Scientist: The target is a Cro/CI family transcriptional regulator from Bacillota, possibly just one domain of it: MRKKKKSSFESSIHVYRAMARMTQQDLANRVGVSRQTIIQLERNKYNPSLLLAHDIANVFGVTIDDVFTFKETLNDDVEQEA

The starting design is a 74-residue minibinder: PSLDEDLEKLAKIILPPKVKGLKGQKAFSKAKKMKRKIVKDHNLSEEEADKVFDEPLIEKFEKVLEEYEKEQNQ

In silico complex, binder last:
């Protein structure tokens, strides 16, 4: 059975980076991706792999759910209110 | 409100007392909404938003954190 999900995650990466005083490049280096990948995550235009999401959360010492919030959780914002 | 003022508001939302524990969930939700509002209100291109929420946000956070810490040390 598959969730009826059609939206991307909403990220708080920019917040956690600012709190940790890390630039986009700094975070990219720490998790082994390009700066562009971090930028796309901050734009909420990129669905990260599970491992990437985990690695980012680990940099900040928090959980994936702390960094990434479902934007259209369980289709409530789209299916129920359409 | 200027872009600079809105970045300062965002930085204040994420100050350590507000983001610790259970209070942090509300602060981060508010911060995400504020980021979207800033992009929309100031008609930022994707490239402009990328830059604004990088080093400029870090600098604003450092400033508001310093002000907060001065208040604690009085």
């Amino acid at each position: 059975m598959r969730k009826k999900k059609k939206s991307s995650f909403e990220s708080s990466i920019h917040v956690y980076r600012a709190m940790a005083r890390m630039t986009q490049q700094d975070l990219a280096n720490r998790v082994g991706v390009s700066r562009q990948t971090i930028i796309q995550l901050e734009r909420n235009k990129y669905n990260p792999s599970l491992l990437l999401a985990h690695d980012i959360a680990n940099v900040f010492g928090v959980t994936i759910d702390d960094v990434f919030t479902f934007k259209e959780t369980l289709n409530d914002d789209v299916e129920q209110e359409a | 409100p200027s872009l600079d003022e809105d970045l300062e508001k965002l930085a204040k939302i994420i100050l350590p007392p507000k983001v610790k524990g259970l209070k942090g969930q509300k602060a981060f939700s508010k911060a995400k909404k504020m980021k979207r509002k800033i992009v929309k209100d100031h008609n930022l291109s994707e490239e402009e938003a990328d830059k604004v929420f990088d080093e400029p946000l870090i600098e604003k956070f450092e400033k508001v954190l310093e002000e907060y810490e001065k208040e604690q040390n009085q």

What does the site look like?

Colleague: Target Val15, Tyr16, Ala18 and Met19 form a hydrophobic patch that all three binder helices help cover. Nearby, target Arg17, Arg35, Arg43 and Lys45 pair with acidic residues on the binder's third helix, while the second helix reaches target Glu10, Ser12 and Thr69. Every structure and outcome here is computed, with nothing measured at the bench.

Scientist: What does asparagine in place of Gln25, in the binder's second helix, do?

Colleague: It is predicted to be harmless, without being helpful. Gln25 has no consistent partner, whereas asparagine rests against target Thr69, and binder Lys18 and Lys23 pick up target Met19 and Val62. These extra contacts bring no evident benefit, so the parent sequence, our best so far, stays unchanged.

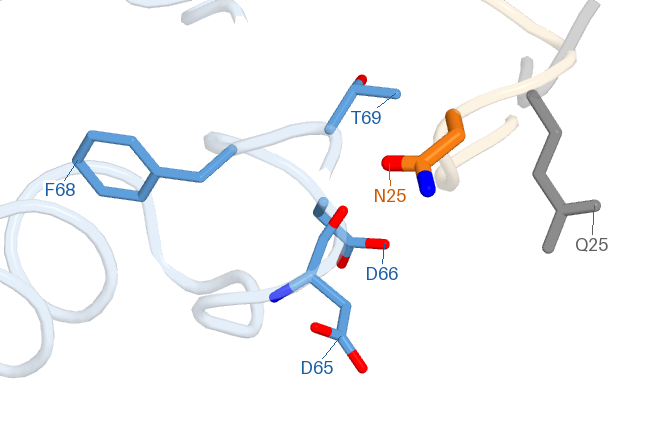
Asparagine in place of Gln25 near target Asp65, Asp66, Phe68 and Thr69, with the old side chain gray, the new orange and target residues blue. Dashes in these pictures mark polar contacts in a single prediction; only those that persist from model to model count as bonds in the text.

Scientist: And leucine in place of Phe53 with valine in place of Leu57, in the third helix?

Colleague: Predicted affinity falls sharply. In the parent sequence, the Phe53 backbone hydrogen-bonds to target Arg17 and Leu57 touches target Ala18, but the variant cannot be placed reliably. Smaller side chains may leave the helix poorly supported, though neither substitution can be blamed alone.

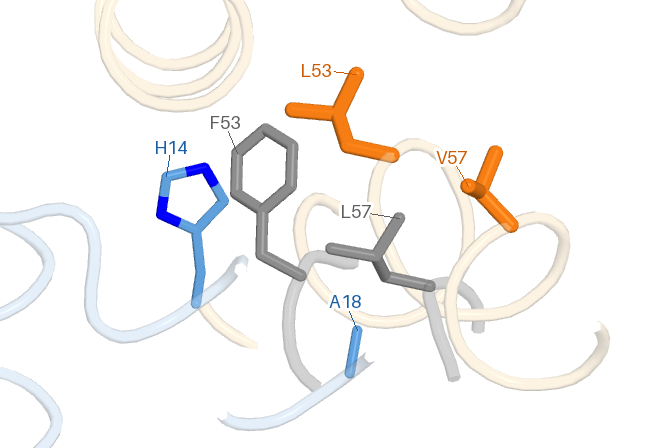
Leucine and valine in place of Phe53 and Leu57, overlaid on the parent pose by target His14 and Ala18.

Scientist: What about lysine in place of Arg36, in the second helix?

Colleague: The modelled interaction is about as strong as before. Both positive side chains form a salt bridge with target Glu10, so the charge seems sufficient. Arg36 stays.

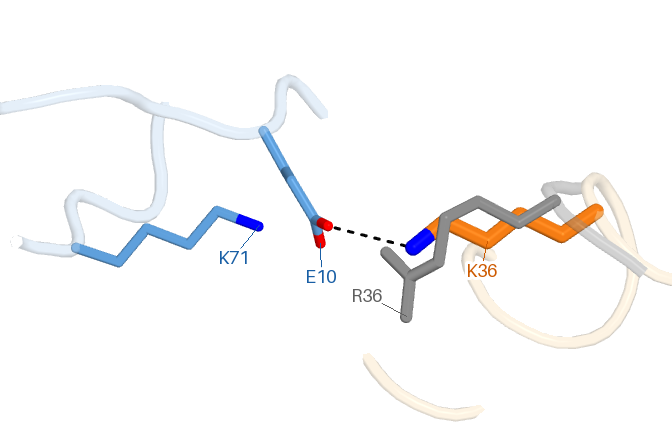
Lysine in place of Arg36, with target Glu10 and Lys71.

Scientist: How does the third helix take leucine in place of Ile58 plus phenylalanine in place of Glu62?

Colleague: The calculation strongly disfavors the pair. Ile58 nestles among target Ala18, Arg21, Met22 and Thr23, and Glu62 lies against that arginine. The variant has no dependable pose. Altered branching or the lost negative charge could be responsible.

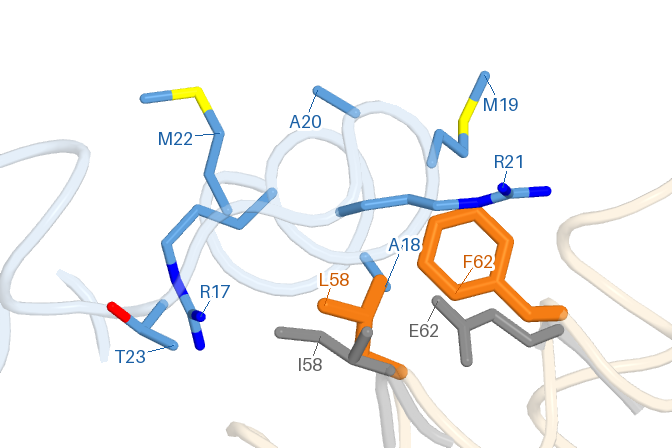
Leucine and phenylalanine in place of Ile58 and Glu62, overlaid on the parent pose along target Arg17 to Thr23.

Scientist: And phenylalanine in place of Asp50, on the same helix?

Colleague: By the model, this variant is far less likely to bind. Asp50 forms a salt bridge with target Arg43, touches target Ile39 and hydrogen-bonds through its backbone to target Gln24. With phenylalanine the binder's placement becomes uncertain, plausibly because a neutral ring cannot replace the charge pair.

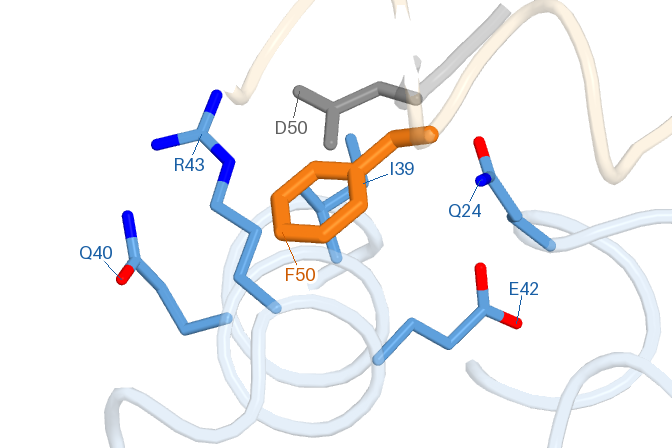
Phenylalanine in place of Asp50, overlaid on the parent pose near target Gln24, Ile39 and Arg43.

Scientist: What comes of leucine in place of Pro17, in the first helix?

Colleague: Predicted affinity rises greatly, and this becomes the parent sequence. Proline makes no lasting contact, and leucine only grazes target Val15 and Met19. However, binder Lys18 now lies against target Met19 and hydrogen-bonds to its backbone, while binder Gln25 reaches target Thr69. Proline disrupts helical hydrogen bonding, so removing it may help the neighbors settle.

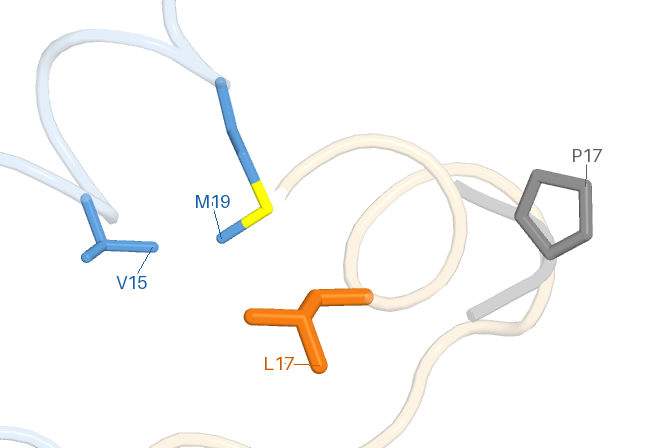
Leucine in place of Pro17 by target Val15 and Met19, with the earlier binder overlaid on the variant's pose.

Scientist: What about lysine in place of Asp50?

Colleague: That is predicted to be very harmful, and no trustworthy pose emerges. It puts a positive charge where aspartate pairs with target Arg43. Together with the phenylalanine result, this suggests the position needs its negative charge.

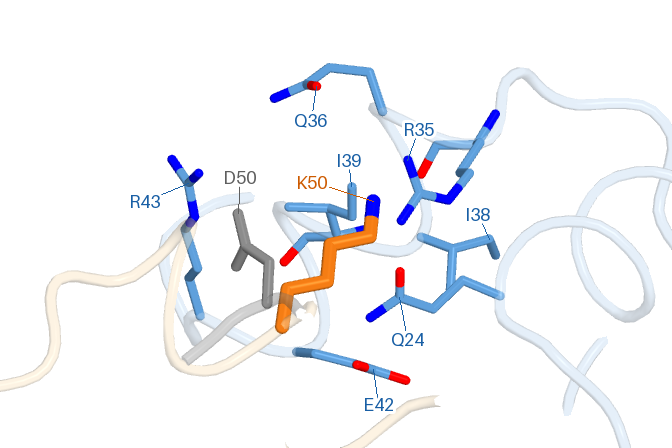
Lysine in place of Asp50, overlaid on the parent pose near target Gln24, Arg35, Ile39 and Arg43.

Scientist: And phenylalanine in place of Leu57?

Colleague: Predicted affinity hardly moves, so leucine stays. The ring keeps leucine's contact with target Ala18, although binder Lys35 loses its hydrogen bond to the target Glu42 backbone. There appears to be room for a larger hydrophobic group.

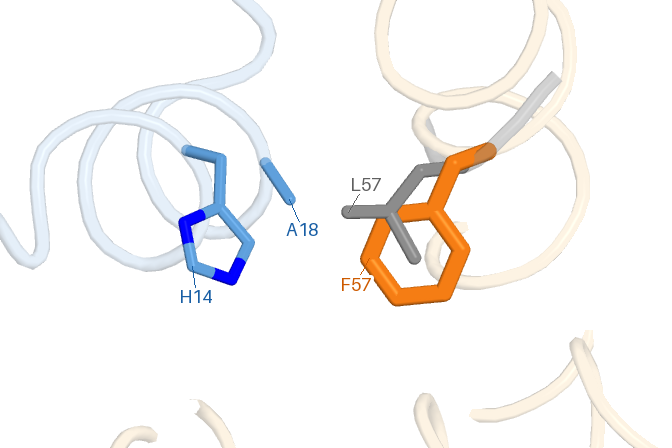
Phenylalanine in place of Leu57, with target His14 and Ala18.

Scientist: What does threonine in place of Phe28 do in the second helix?

Colleague: The modelled interaction gets stronger, and Thr28 joins the parent sequence. Phenylalanine covers target Val15, Tyr16 and Met19, whereas threonine sits against target Ser12 and Tyr16 and hydrogen-bonds to the serine. Binder Leu17 also settles onto target Met19. A small polar residue may suit this edge of the patch while letting the leucine move in.

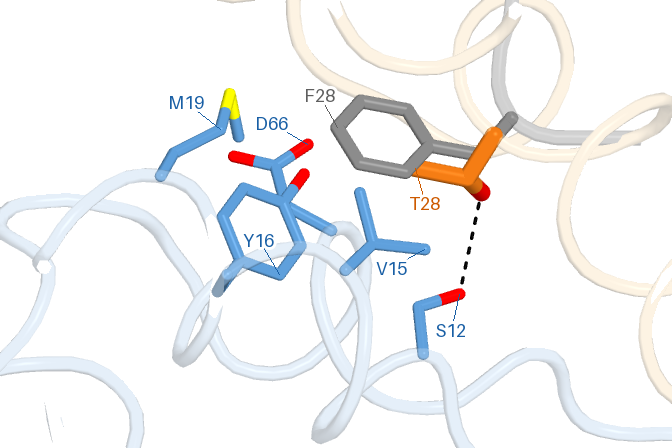
Threonine in place of Phe28, with target Ser12, Val15, Tyr16 and Met19.

Scientist: Along that helix, how about proline in place of Ala31 with arginine in place of Lys35?

Colleague: The modelled interaction gets much weaker. Ala31 brushes target His14 and Val15, while Lys35 lies against that histidine and bonds to the target Glu42 backbone. Neither replacement holds a contact. Proline might distort the helix or arginine might fit badly, but this variant cannot separate the two.

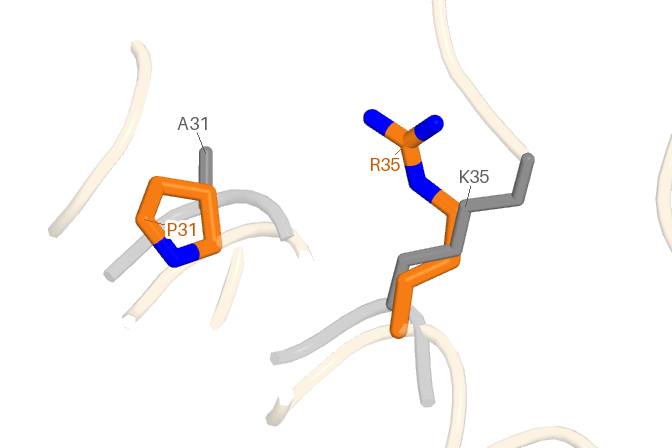
Proline and arginine in place of Ala31 and Lys35, with the parent binder overlaid on the variant's pose.

Scientist: And isoleucine in place of Leu17 with leucine in place of Asp50?

Colleague: Predicted affinity drops steeply. Ile17 still meets target Met19, and Leu50 retains the contacts with target Gln24 and Ile39, but the salt bridge to target Arg43 disappears. That loss is the likelier cause given the other Asp50 variants, although isoleucine may contribute.

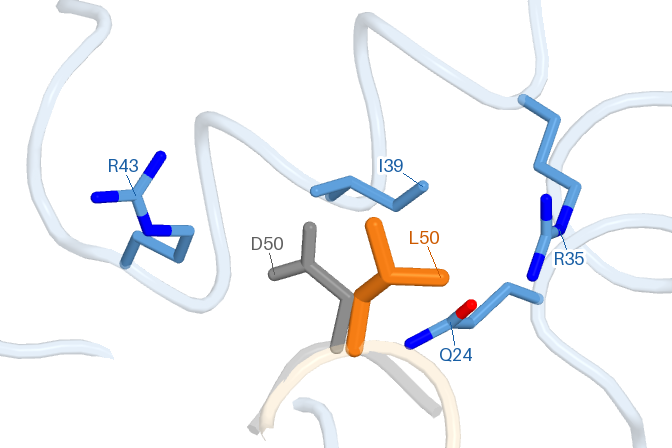
Leucine in place of Asp50, with target Gln24, Arg35, Ile39 and Arg43.

Scientist: What happens with aspartate in place of Leu57?

Colleague: It is heavily disfavored by the calculation. Leucine now rests on target His14 and Ala18, which aspartate scarcely reaches. Binder Lys35 also loses its bond to target Glu42, but that happens harmlessly with Phe57, so lost hydrophobic contact is the better explanation.

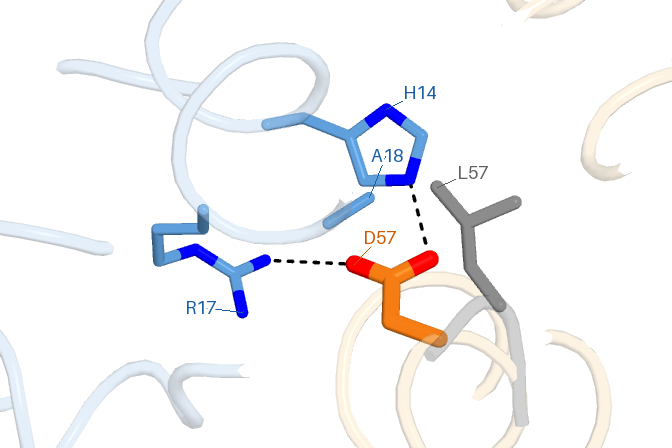
Aspartate in place of Leu57, with target His14, Arg17 and Ala18.

Scientist: How about glutamine in place of both Thr28 and the third helix's Glu46?

Colleague: The model makes binding much less likely. Thr28's contacts with target Ser12 and Tyr16 vanish, as do Glu46's salt bridges with target Arg43 and Lys45. The binder shifts, its Gln25 leaving target Thr69 and its Lys32 leaving target Glu10. Either substitution could set this off.

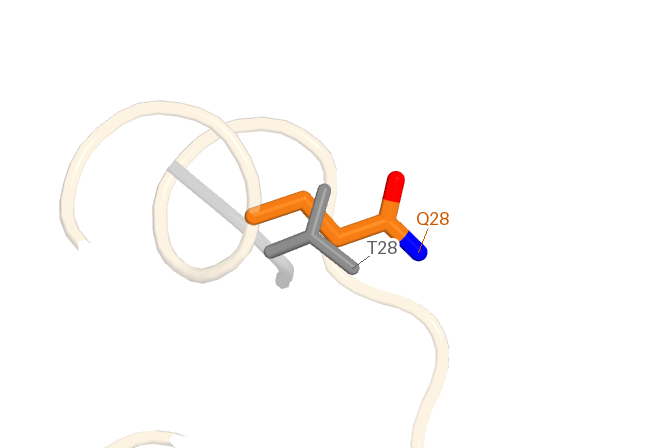
Glutamine in place of Thr28, with the parent binder overlaid on the variant's pose.

Scientist: And leucine in place of Ile14, in the first helix?

Colleague: The calculation has no real preference, so Ile14 remains. Isoleucine touches target Val15 and Met19, and leucine only the valine. Small gains elsewhere, including binder Thr28 against target Val15, may compensate.

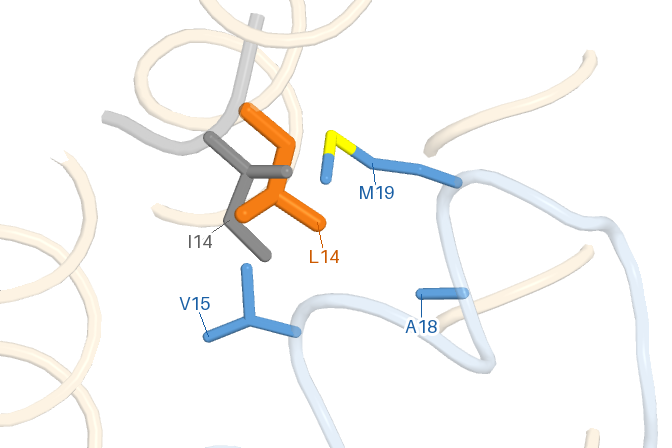
Leucine in place of Ile14, with target Val15, Ala18 and Met19.

Scientist: What about serine in place of Pro1, at the binder's tip, with glutamate in place of Lys51, in the third helix?

Colleague: The pair is predicted to be helpful, and both enter the parent sequence. Neither position consistently touches the target before or after, so contacts do not explain the gain. A more negative helix might suit the target's arginines, but neither substitution is isolated.

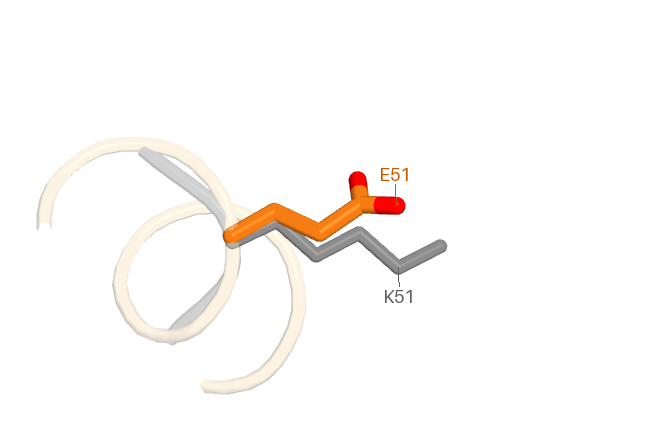
Glutamate in place of Lys51, with no target residue near enough to draw.

Scientist: And methionine in place of Lys32, in the second helix, with alanine in place of Val52, in the third?

Colleague: Predicted affinity stays about level, and neither is kept. Methionine lies along target Glu10 and Ser12 as lysine does, but lacks its hydrogen bond to target Thr69. Binder Thr28 also loses its bond to target Ser12, so both bonds seem dispensable here. Position 52 has no regular target partner either way.

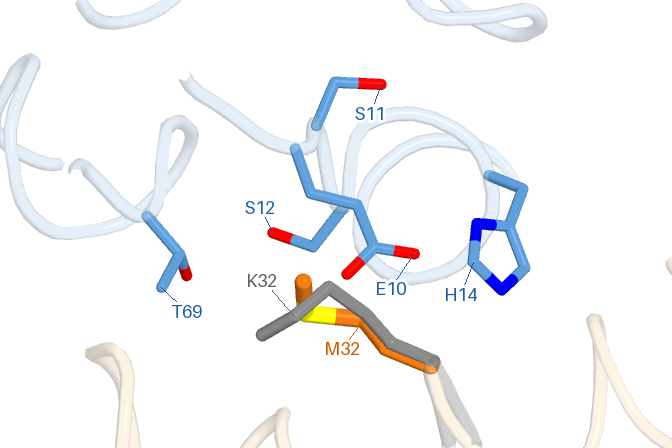
Methionine in place of Lys32, with target Glu10, Ser12 and Thr69.

Scientist: What does asparagine in place of Gln25 do in the current parent sequence?

Colleague: It is again neutral in the calculation, and glutamine stays. Both touch target Thr69, and asparagine adds a hydrogen bond to it, while binder Leu57 loses contact with target His14. The new bond may merely replace one with water.

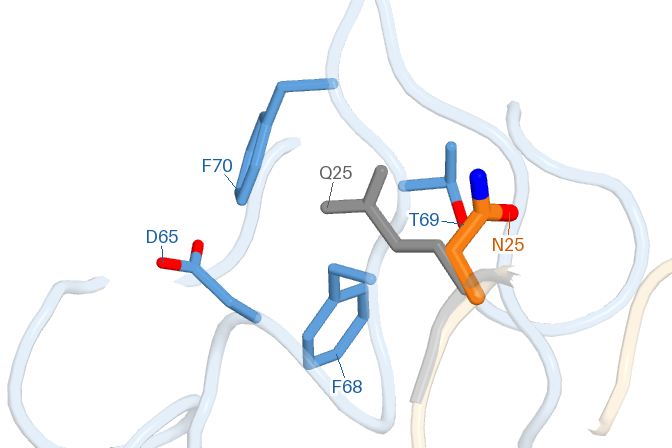
Asparagine in place of Gln25, with target Asp65, Phe68, Thr69 and Phe70.

Scientist: How about tyrosine in place of Lys18, in the first helix?

Colleague: The modelled strength is little changed, so lysine remains. Tyrosine still touches target Met19 but trades the hydrogen bond to its backbone for one to target Arg21. Binder Leu17 loses target Met19, and the changes may cancel out.

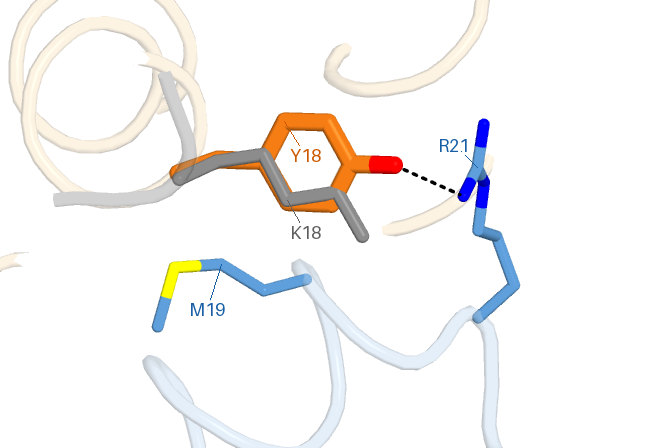
Tyrosine in place of Lys18, with target Met19 and Arg21.

Scientist: And proline in place of Ala31 with methionine in place of Lys32?

Colleague: This is predicted to be harmless, with no gain to carry forward. Proline rests on target Val15, which alanine only skims. Methionine keeps target Glu10 and Ser12, and the hydrogen bonds to target Thr69 and Ser12 again disappear. Since proline is tolerated here, Arg35 becomes the likelier culprit in the earlier pairing, though it is never seen alone.

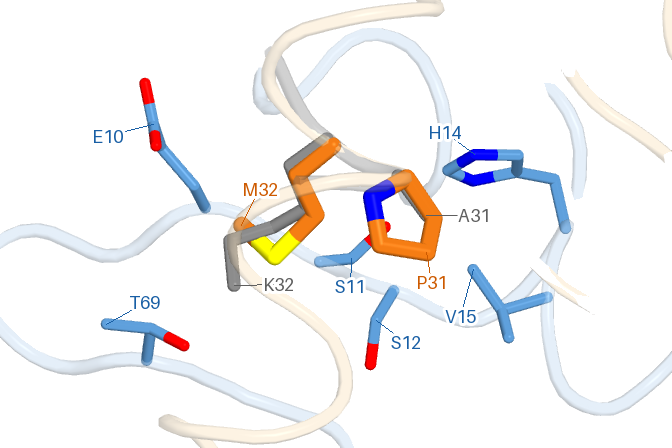
Proline and methionine in place of Ala31 and Lys32, with target Glu10, Ser12, Val15 and Thr69.

Scientist: Which design is best overall?

Colleague: The one carrying Ser1, Leu17, Thr28 and Glu51, which has a confidently modelled interface and is predicted to bind far better than the start: SSLDEDLEKLAKIILPLKVKGLKGQKATSKAKKMKRKIVKDHNLSEEEADEVFDEPLIEKFEKVLEEYEKEQNQ

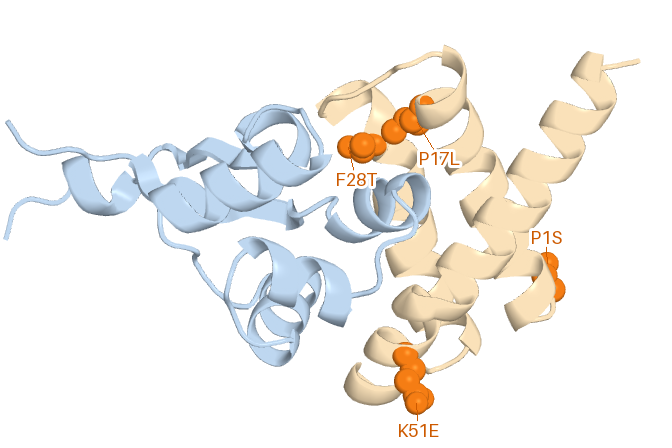
The final complex, with the target pale blue, the binder pale orange and side chains that differ from the start as orange spheres.

Scientist: So what does this target want from a binder?

Colleague: The predictions favor an acidic third helix, with binder Glu46, Asp50, Asp54 and Glu62 facing the target's basic residues. The evidence is clearest for Asp50 opposite target Arg43. They also favor hydrophobic cover from target Val15 to Met22, supplied by binder Ile14, Leu17, Leu57, Ile58 and Phe61, with phenylalanine acceptable at 57. On the second helix, they prefer threonine to phenylalanine at 28 and accept arginine or lysine at 36.

They argue against proline at binder position 17, aspartate at 57, and a hydrophobic or positive residue at 50. Paired variants also counsel caution about shrinking Phe53 and Leu57, replacing Ile58 and Glu62, putting glutamine at 28 and 46, or using arginine at 35.